# Shaping a minibinder for tRNA pseudouridine synthase C

How can a small protein fit a surface where charged and oily side chains lie close together? This site on tRNA pseudouridine synthase C from Verrucomicrobiota combines loops rich in lysine, arginine and histidine with a helix bearing both polar and nonpolar residues. Any charge a binder covers needs a partner to replace the water it loses.

Target sequence: MHLPIIYQDEDYVAIDKPPGLLVHRTQLDAYATQFALQILRDQIGQEVFPCHRLDRPTSGILLFALNQDALRFAQNQFVEKTTHKEYHAVVRGWTPASGEIDYDLRSEDNPTKSKSAQTRYTRVSRCQLELPVGRYPTARFSLLKLIPLTGRKHQLRRHMAHIRHPILGDTCHGDSTQNRFLREHFGVQRLLLRATRLEIEAPNHATRLQLEAPRACEFNQLIAALKLP

Starting minibinder, 91 residues: GSDDDEERIQKAIEEFQELLLEYFFSEKDDDEDILRELFDLLKENKVSFKSKALKGFDPQKSSFEDFADFDNDELKEVQFLFEEDLKKQAN

All structures and binding changes here are computed, not measured in the lab. Each variant mutates the parent sequence, meaning the best binder so far, and only improvements are carried forward.

## Aspartate 69 to tryptophan

Q: Consider aspartate 69 to tryptophan. Does it raise, lower, or preserve binding?

A: It lowers predicted binding sharply. In the parent, Asp69 on helix 3 meets target Arg152 through a salt bridge and a backbone hydrogen bond. The variant cannot be placed reliably on the target, so its contacts are unknown, but the bulky ring may simply not fit.

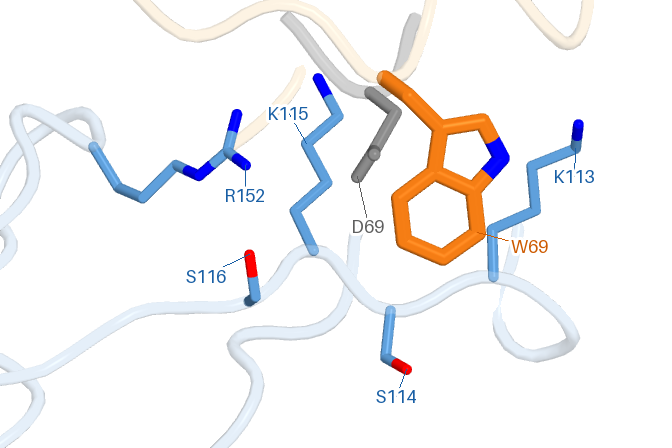
Aspartate 69 to tryptophan near target Lys115 and Arg152, with the old side chain gray, the new one orange and target residues blue. These views use one predicted model apiece and draw its polar contacts as dashes; the discussion ignores those that don't recur across predictions.

## Glutamate 22 to lysine, tyrosine 23 to histidine

Q: What happens to binding with glutamate 22 to lysine and tyrosine 23 to histidine?

A: It likely goes down. On binder helix 1, Lys22 still touches target Leu28. His23 keeps the backbone hydrogen bond to target Lys153 but loses tyrosine's packing there, and binder Asp29 loses hydrogen bonds to target Glu108 and His154. Either mutation could be responsible.

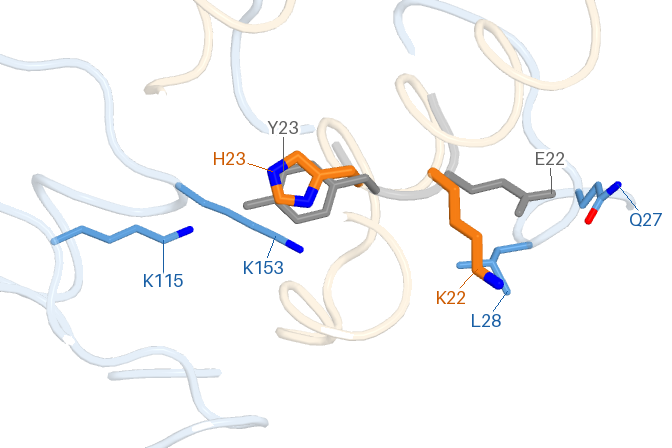
Glutamate 22 to lysine and tyrosine 23 to histidine, with target Leu28 and Lys153.

## Glutamate 22 to aspartate, lysine 76 to leucine

Q: Do glutamate 22 to aspartate and lysine 76 to leucine make the binder bind better?

A: Yes, predicted binding goes up. The shorter Asp22 lets go of target Leu28. On binder helix 4, Lys76 only grazes the target, whereas Leu76 rests against target His52 and Arg53. An uncharged side chain plausibly suits that basic neighborhood, though neither mutation is tested alone. Both enter the parent sequence.

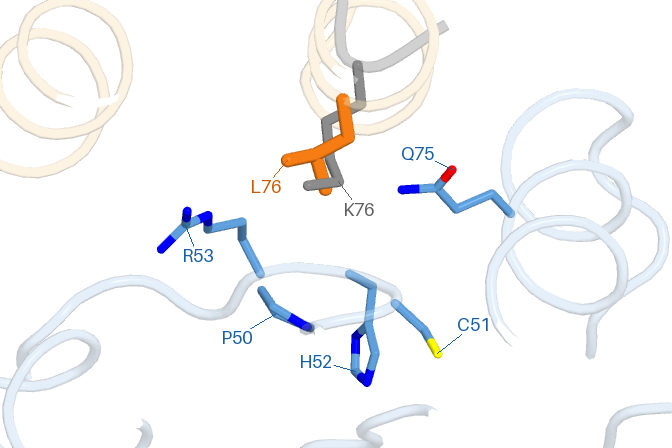
Lysine 76 to leucine, with target His52, Arg53 and Gln75.

## Aspartate 30 to leucine

Q: Consider aspartate 30 to leucine. Does it raise, lower, or preserve binding?

A: It lowers predicted binding. This binder loop position still touches target Ser107, but leucine cannot make aspartate's salt bridges to target Lys115 and Arg158. Binder Lys28 and Asp29 also lose polar contacts, suggesting that the negative charge helps seat the whole loop.

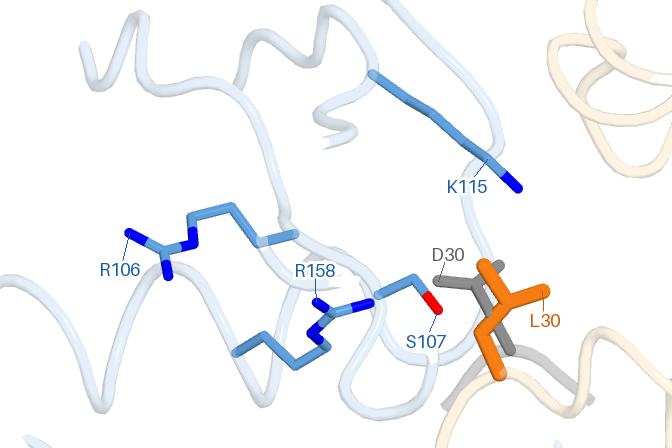
Aspartate 30 to leucine, with target Ser107, Lys115 and Arg158.

## Aspartate 71 to serine

Q: What happens to binding in the aspartate 71 to serine variant?

A: It likely falls steeply. Asp71, in the loop before binder helix 4, forms a salt bridge with target Lys81, hydrogen bonds to the target's Gly151 backbone and lies against target Arg152. Serine merely touches Gly151, apparently lacking the charge and reach for the rest.

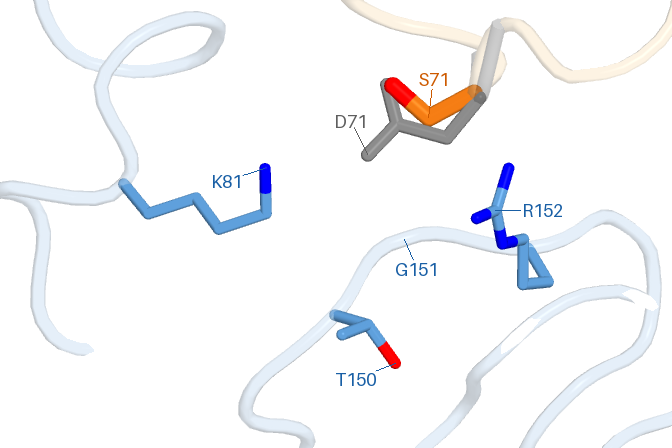
Aspartate 71 to serine, with target Lys81, Gly151 and Arg152.

## Aspartate 71 to leucine

Q: Does aspartate 71 to leucine make the binder bind better?

A: No, it is predicted to bind far worse, and no dependable arrangement of the complex emerges. Leucine resembles aspartate in shape, but its side chain cannot pair with target Lys81 or hydrogen bond to target Gly151. Filling the space seems insufficient without the carboxylate.

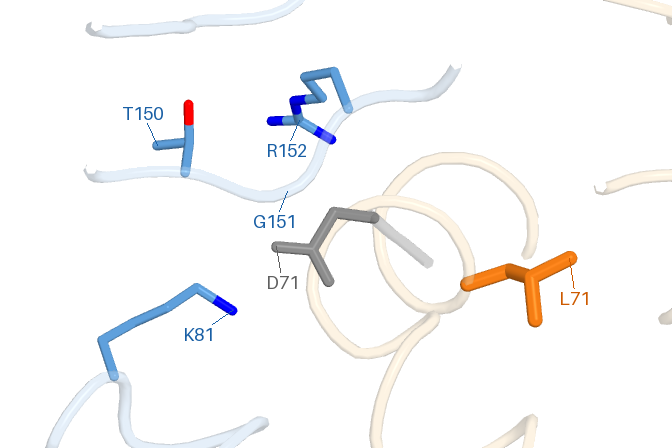
Aspartate 71 to leucine, laid onto the parent's pose, with target Lys81, Gly151 and Arg152.

## Alanine 53 to leucine, glutamate 74 to leucine

Q: Consider alanine 53 to leucine with glutamate 74 to leucine. Do they raise, lower, or preserve binding?

A: They lower predicted binding. In a binder loop, Ala53 touches only target Val79, while Leu53 also reaches target Asn76 and Glu80. Leu74 on helix 4 leans on Val79, which glutamate hardly reaches. However, binder Glu77 loses Val79 and binder Phe80 loses target Leu71, so the new packing may displace the old.

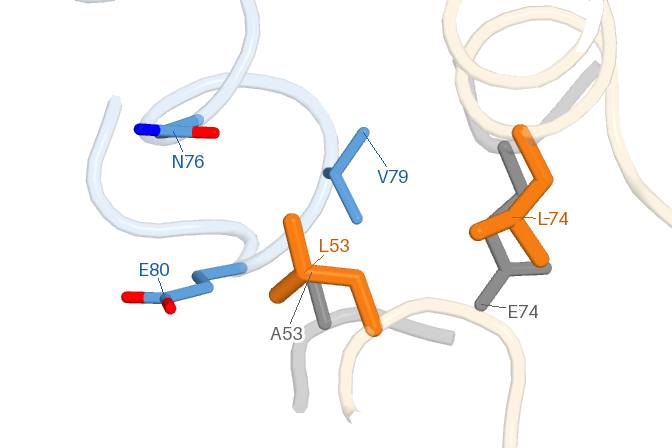
Alanine 53 to leucine and glutamate 74 to leucine, with target Asn76, Val79 and Glu80.

## Asparagine 72 to glutamine

Q: What happens to binding in the asparagine 72 to glutamine variant?

A: It likely goes up. On binder helix 4, Gln72 keeps asparagine's backbone-to-backbone hydrogen bond with target Gly151. It adds hydrogen bonds to target Arg53 and the Gly151 backbone, and lies along target Arg152 and Lys153. The extra methylene probably brings the amide within reach of these partners. Gln72 joins the parent sequence.

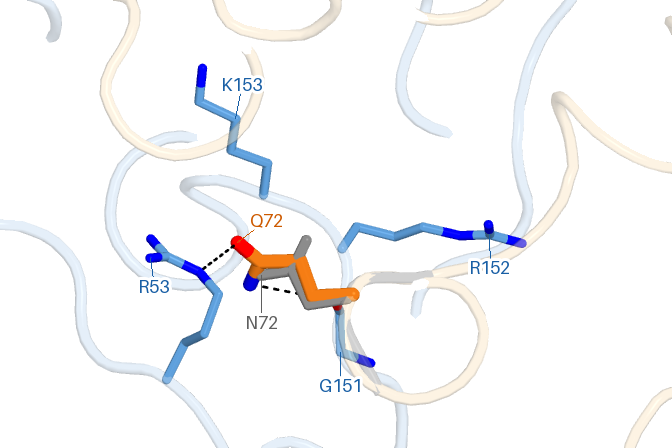
Asparagine 72 to glutamine, with target Arg53, Gly151, Arg152 and Lys153.

## Leucine 21 to serine

Q: Does leucine 21 to serine improve binding?

A: No, predicted binding is far worse. Leu21 on binder helix 1 sits against target His24 and Thr26. With serine, the binder takes a different orientation, and position 21 meets target Pro50 instead. Serine may offer too little nonpolar surface to hold the original contact.

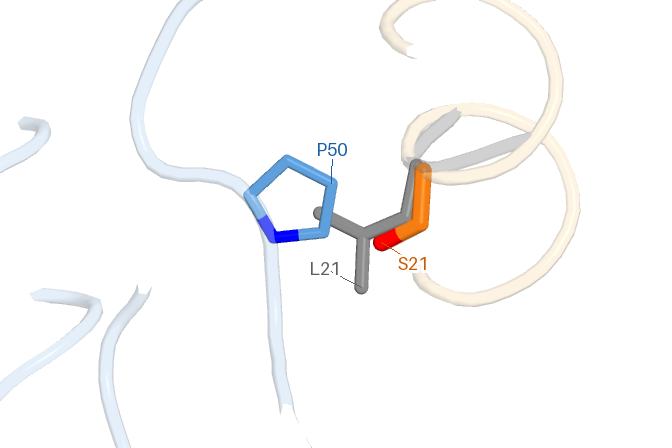
Leucine 21 to serine, with the parent binder laid onto the new pose near target Pro50.

## Aspartate 73 to isoleucine

Q: Consider aspartate 73 to isoleucine. Does it raise, lower, or preserve binding?

A: It lowers predicted binding greatly. Asp73 on binder helix 4 nestles against target Phe78 and Val79 while forming a salt bridge with target Lys85. The variant's placement is too uncertain to interpret, but the missing charge or an awkward branched shape could explain the loss.

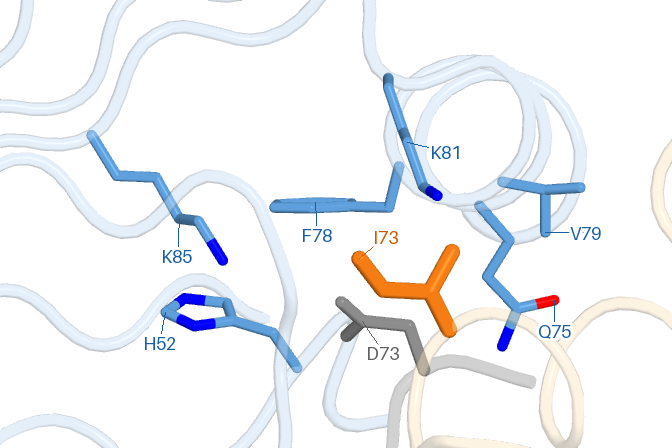
Aspartate 73 to isoleucine, with target Phe78, Val79, Lys81 and Lys85.

## Glutamate 77 to phenylalanine

Q: What happens to binding in the glutamate 77 to phenylalanine variant?

A: It likely rises a great deal. Both side chains reach from binder helix 4 to target Val79, but an aromatic ring presumably covers valine's oily surface better than a carboxylate that prefers water. Elsewhere, binder Glu32 gains a salt bridge to target Lys115, and binder Phe24 a backbone hydrogen bond to target Lys153. Phe77 is carried forward.

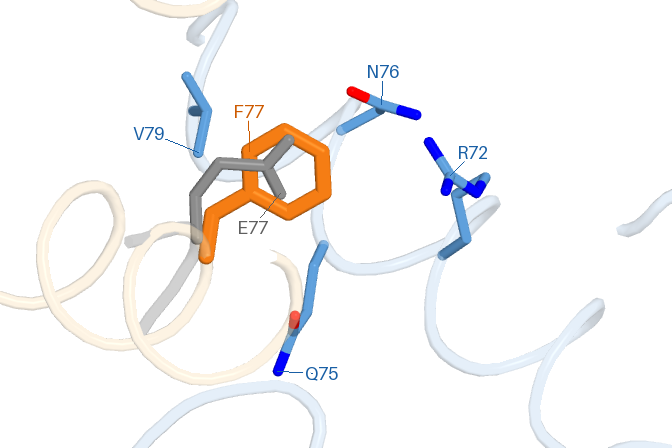
Glutamate 77 to phenylalanine, with target Arg72, Gln75, Asn76 and Val79.

## Leucine 21 to threonine, glutamine 72 to asparagine

Q: Do leucine 21 to threonine and glutamine 72 to asparagine improve binding?

A: No, predicted binding stays about the same. Thr21 keeps leucine's contact with target His24, perhaps through its methyl group. Asn72 holds target Gly151 but loses the hydrogen bond to target Arg53 and the packing against target Arg152 and Lys153. The contacts do not explain why glutamine's earlier advantage is not seen here. The parent keeps Leu21 and Gln72.

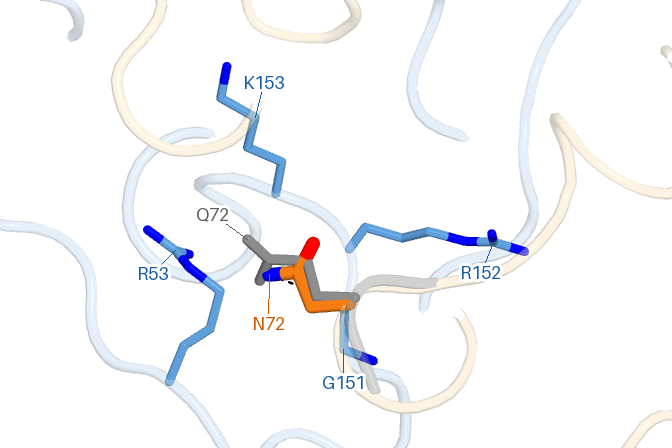
Glutamine 72 to asparagine, with target Arg53, Gly151, Arg152 and Lys153.

## Leucine 21 to isoleucine

Q: Consider leucine 21 to isoleucine. Does it raise, lower, or preserve binding?

A: It roughly preserves predicted binding. Ile21 still meets target His24 and also touches target Thr26. Some nonpolar bulk seems to matter more here than where the side chain branches. Leu21 stays.

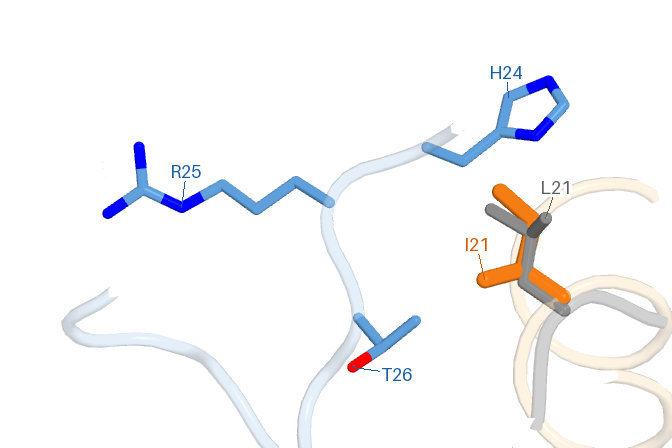
Leucine 21 to isoleucine, with target His24, Arg25 and Thr26.

## Leucine 35 to alanine, phenylalanine 80 to methionine

Q: What happens to binding with leucine 35 to alanine and phenylalanine 80 to methionine?

A: It likely goes down. Leu35 on binder helix 2 just brushes target Lys115, and alanine makes no lasting contact. Met80 on helix 4 covers target Leu71 and Arg72, as phenylalanine does. Elsewhere, binder Glu32 loses its salt bridge to Lys115. The cause could be the missing ring or weaker support for helix 2.

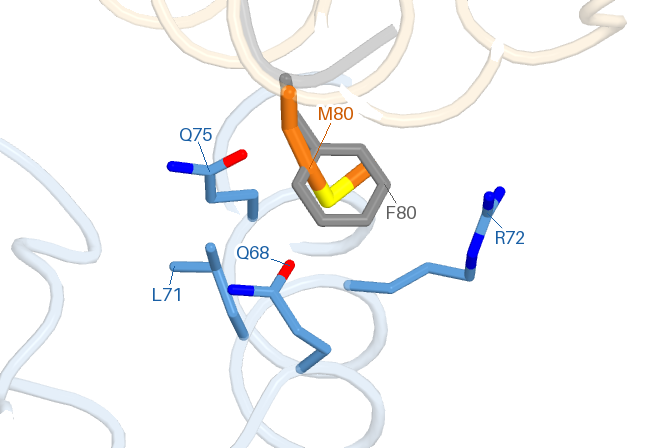
Phenylalanine 80 to methionine, with target Leu71 and Arg72.

## Lysine 28 to arginine

Q: Does lysine 28 to arginine make the binder bind better?

A: No, predicted binding is about the same. In this binder loop, both residues form a salt bridge with target Asp109 and a backbone hydrogen bond with target Lys153. Arginine adds a salt bridge to target Glu108, but binder Phe24 loses its hydrogen bond to Lys153, possibly offsetting the gain. Lys28 stays.

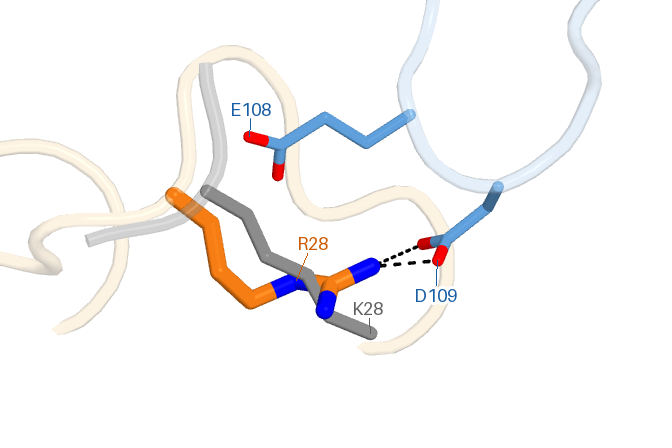
Lysine 28 to arginine, with target Glu108 and Asp109.

## Aspartate 69 to glycine

Q: Consider aspartate 69 to glycine. Does it raise, lower, or preserve binding?

A: It leaves predicted binding about level. Gly69 gives up the salt bridge to target Arg152 but retains the backbone hydrogen bond. The charge therefore seems dispensable, which points to bulk as tryptophan's problem. The parent keeps Asp69.

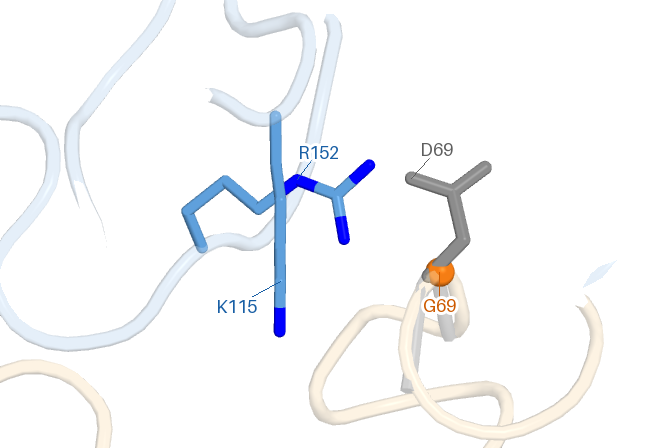
Aspartate 69 to glycine, with target Lys115 and Arg152.

## What this target wants from a binder

The best design carries glutamate 22 to aspartate, asparagine 72 to glutamine, lysine 76 to leucine and glutamate 77 to phenylalanine. It is predicted to bind far better than the start, with a confidently modelled interface.

Final sequence: GSDDDEERIQKAIEEFQELLLDYFFSEKDDDEDILRELFDLLKENKVSFKSKALKGFDPQKSSFEDFADFDQDELLFVQFLFEEDLKKQAN

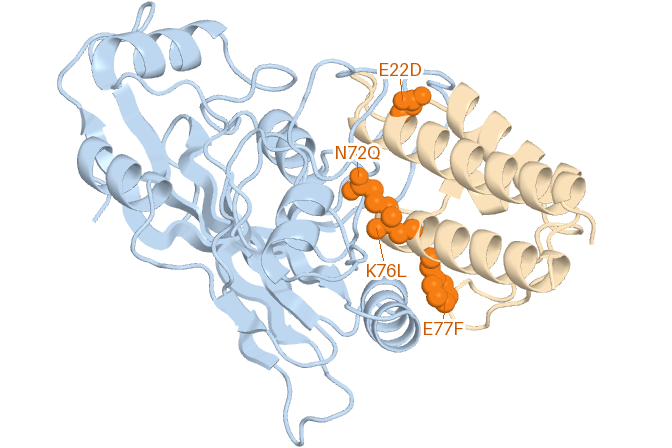
The whole final complex, with the target pale blue, the binder pale orange and side chains that differ from the start as orange spheres.

The predictions favor a binder whose helix 4 region is polar at its start and nonpolar farther along. Asp71 and Asp73 pair with target lysines, and an amide at 72 meets target Gly151, with glutamine preferred in at least one setting. Phe77 against target Val79 gives the largest predicted gain. Leu76 and Phe80 extend that nonpolar face, although their evidence comes from paired mutations.

Elsewhere, the predictions favor an acidic residue at binder position 30, facing target Lys115, and some nonpolar bulk at 21, facing target His24. Position 28 accepts lysine or arginine, and 69 accepts aspartate or glycine.

They disfavor removing the carboxylates at 30, 71 or 73, serine at 21, tryptophan at 69, and the pairs Lys22 with His23, Leu53 with Leu74, and Ala35 with Met80. Added nonpolar surface appears most useful where it spares the key charge pairs and does not crowd existing packing.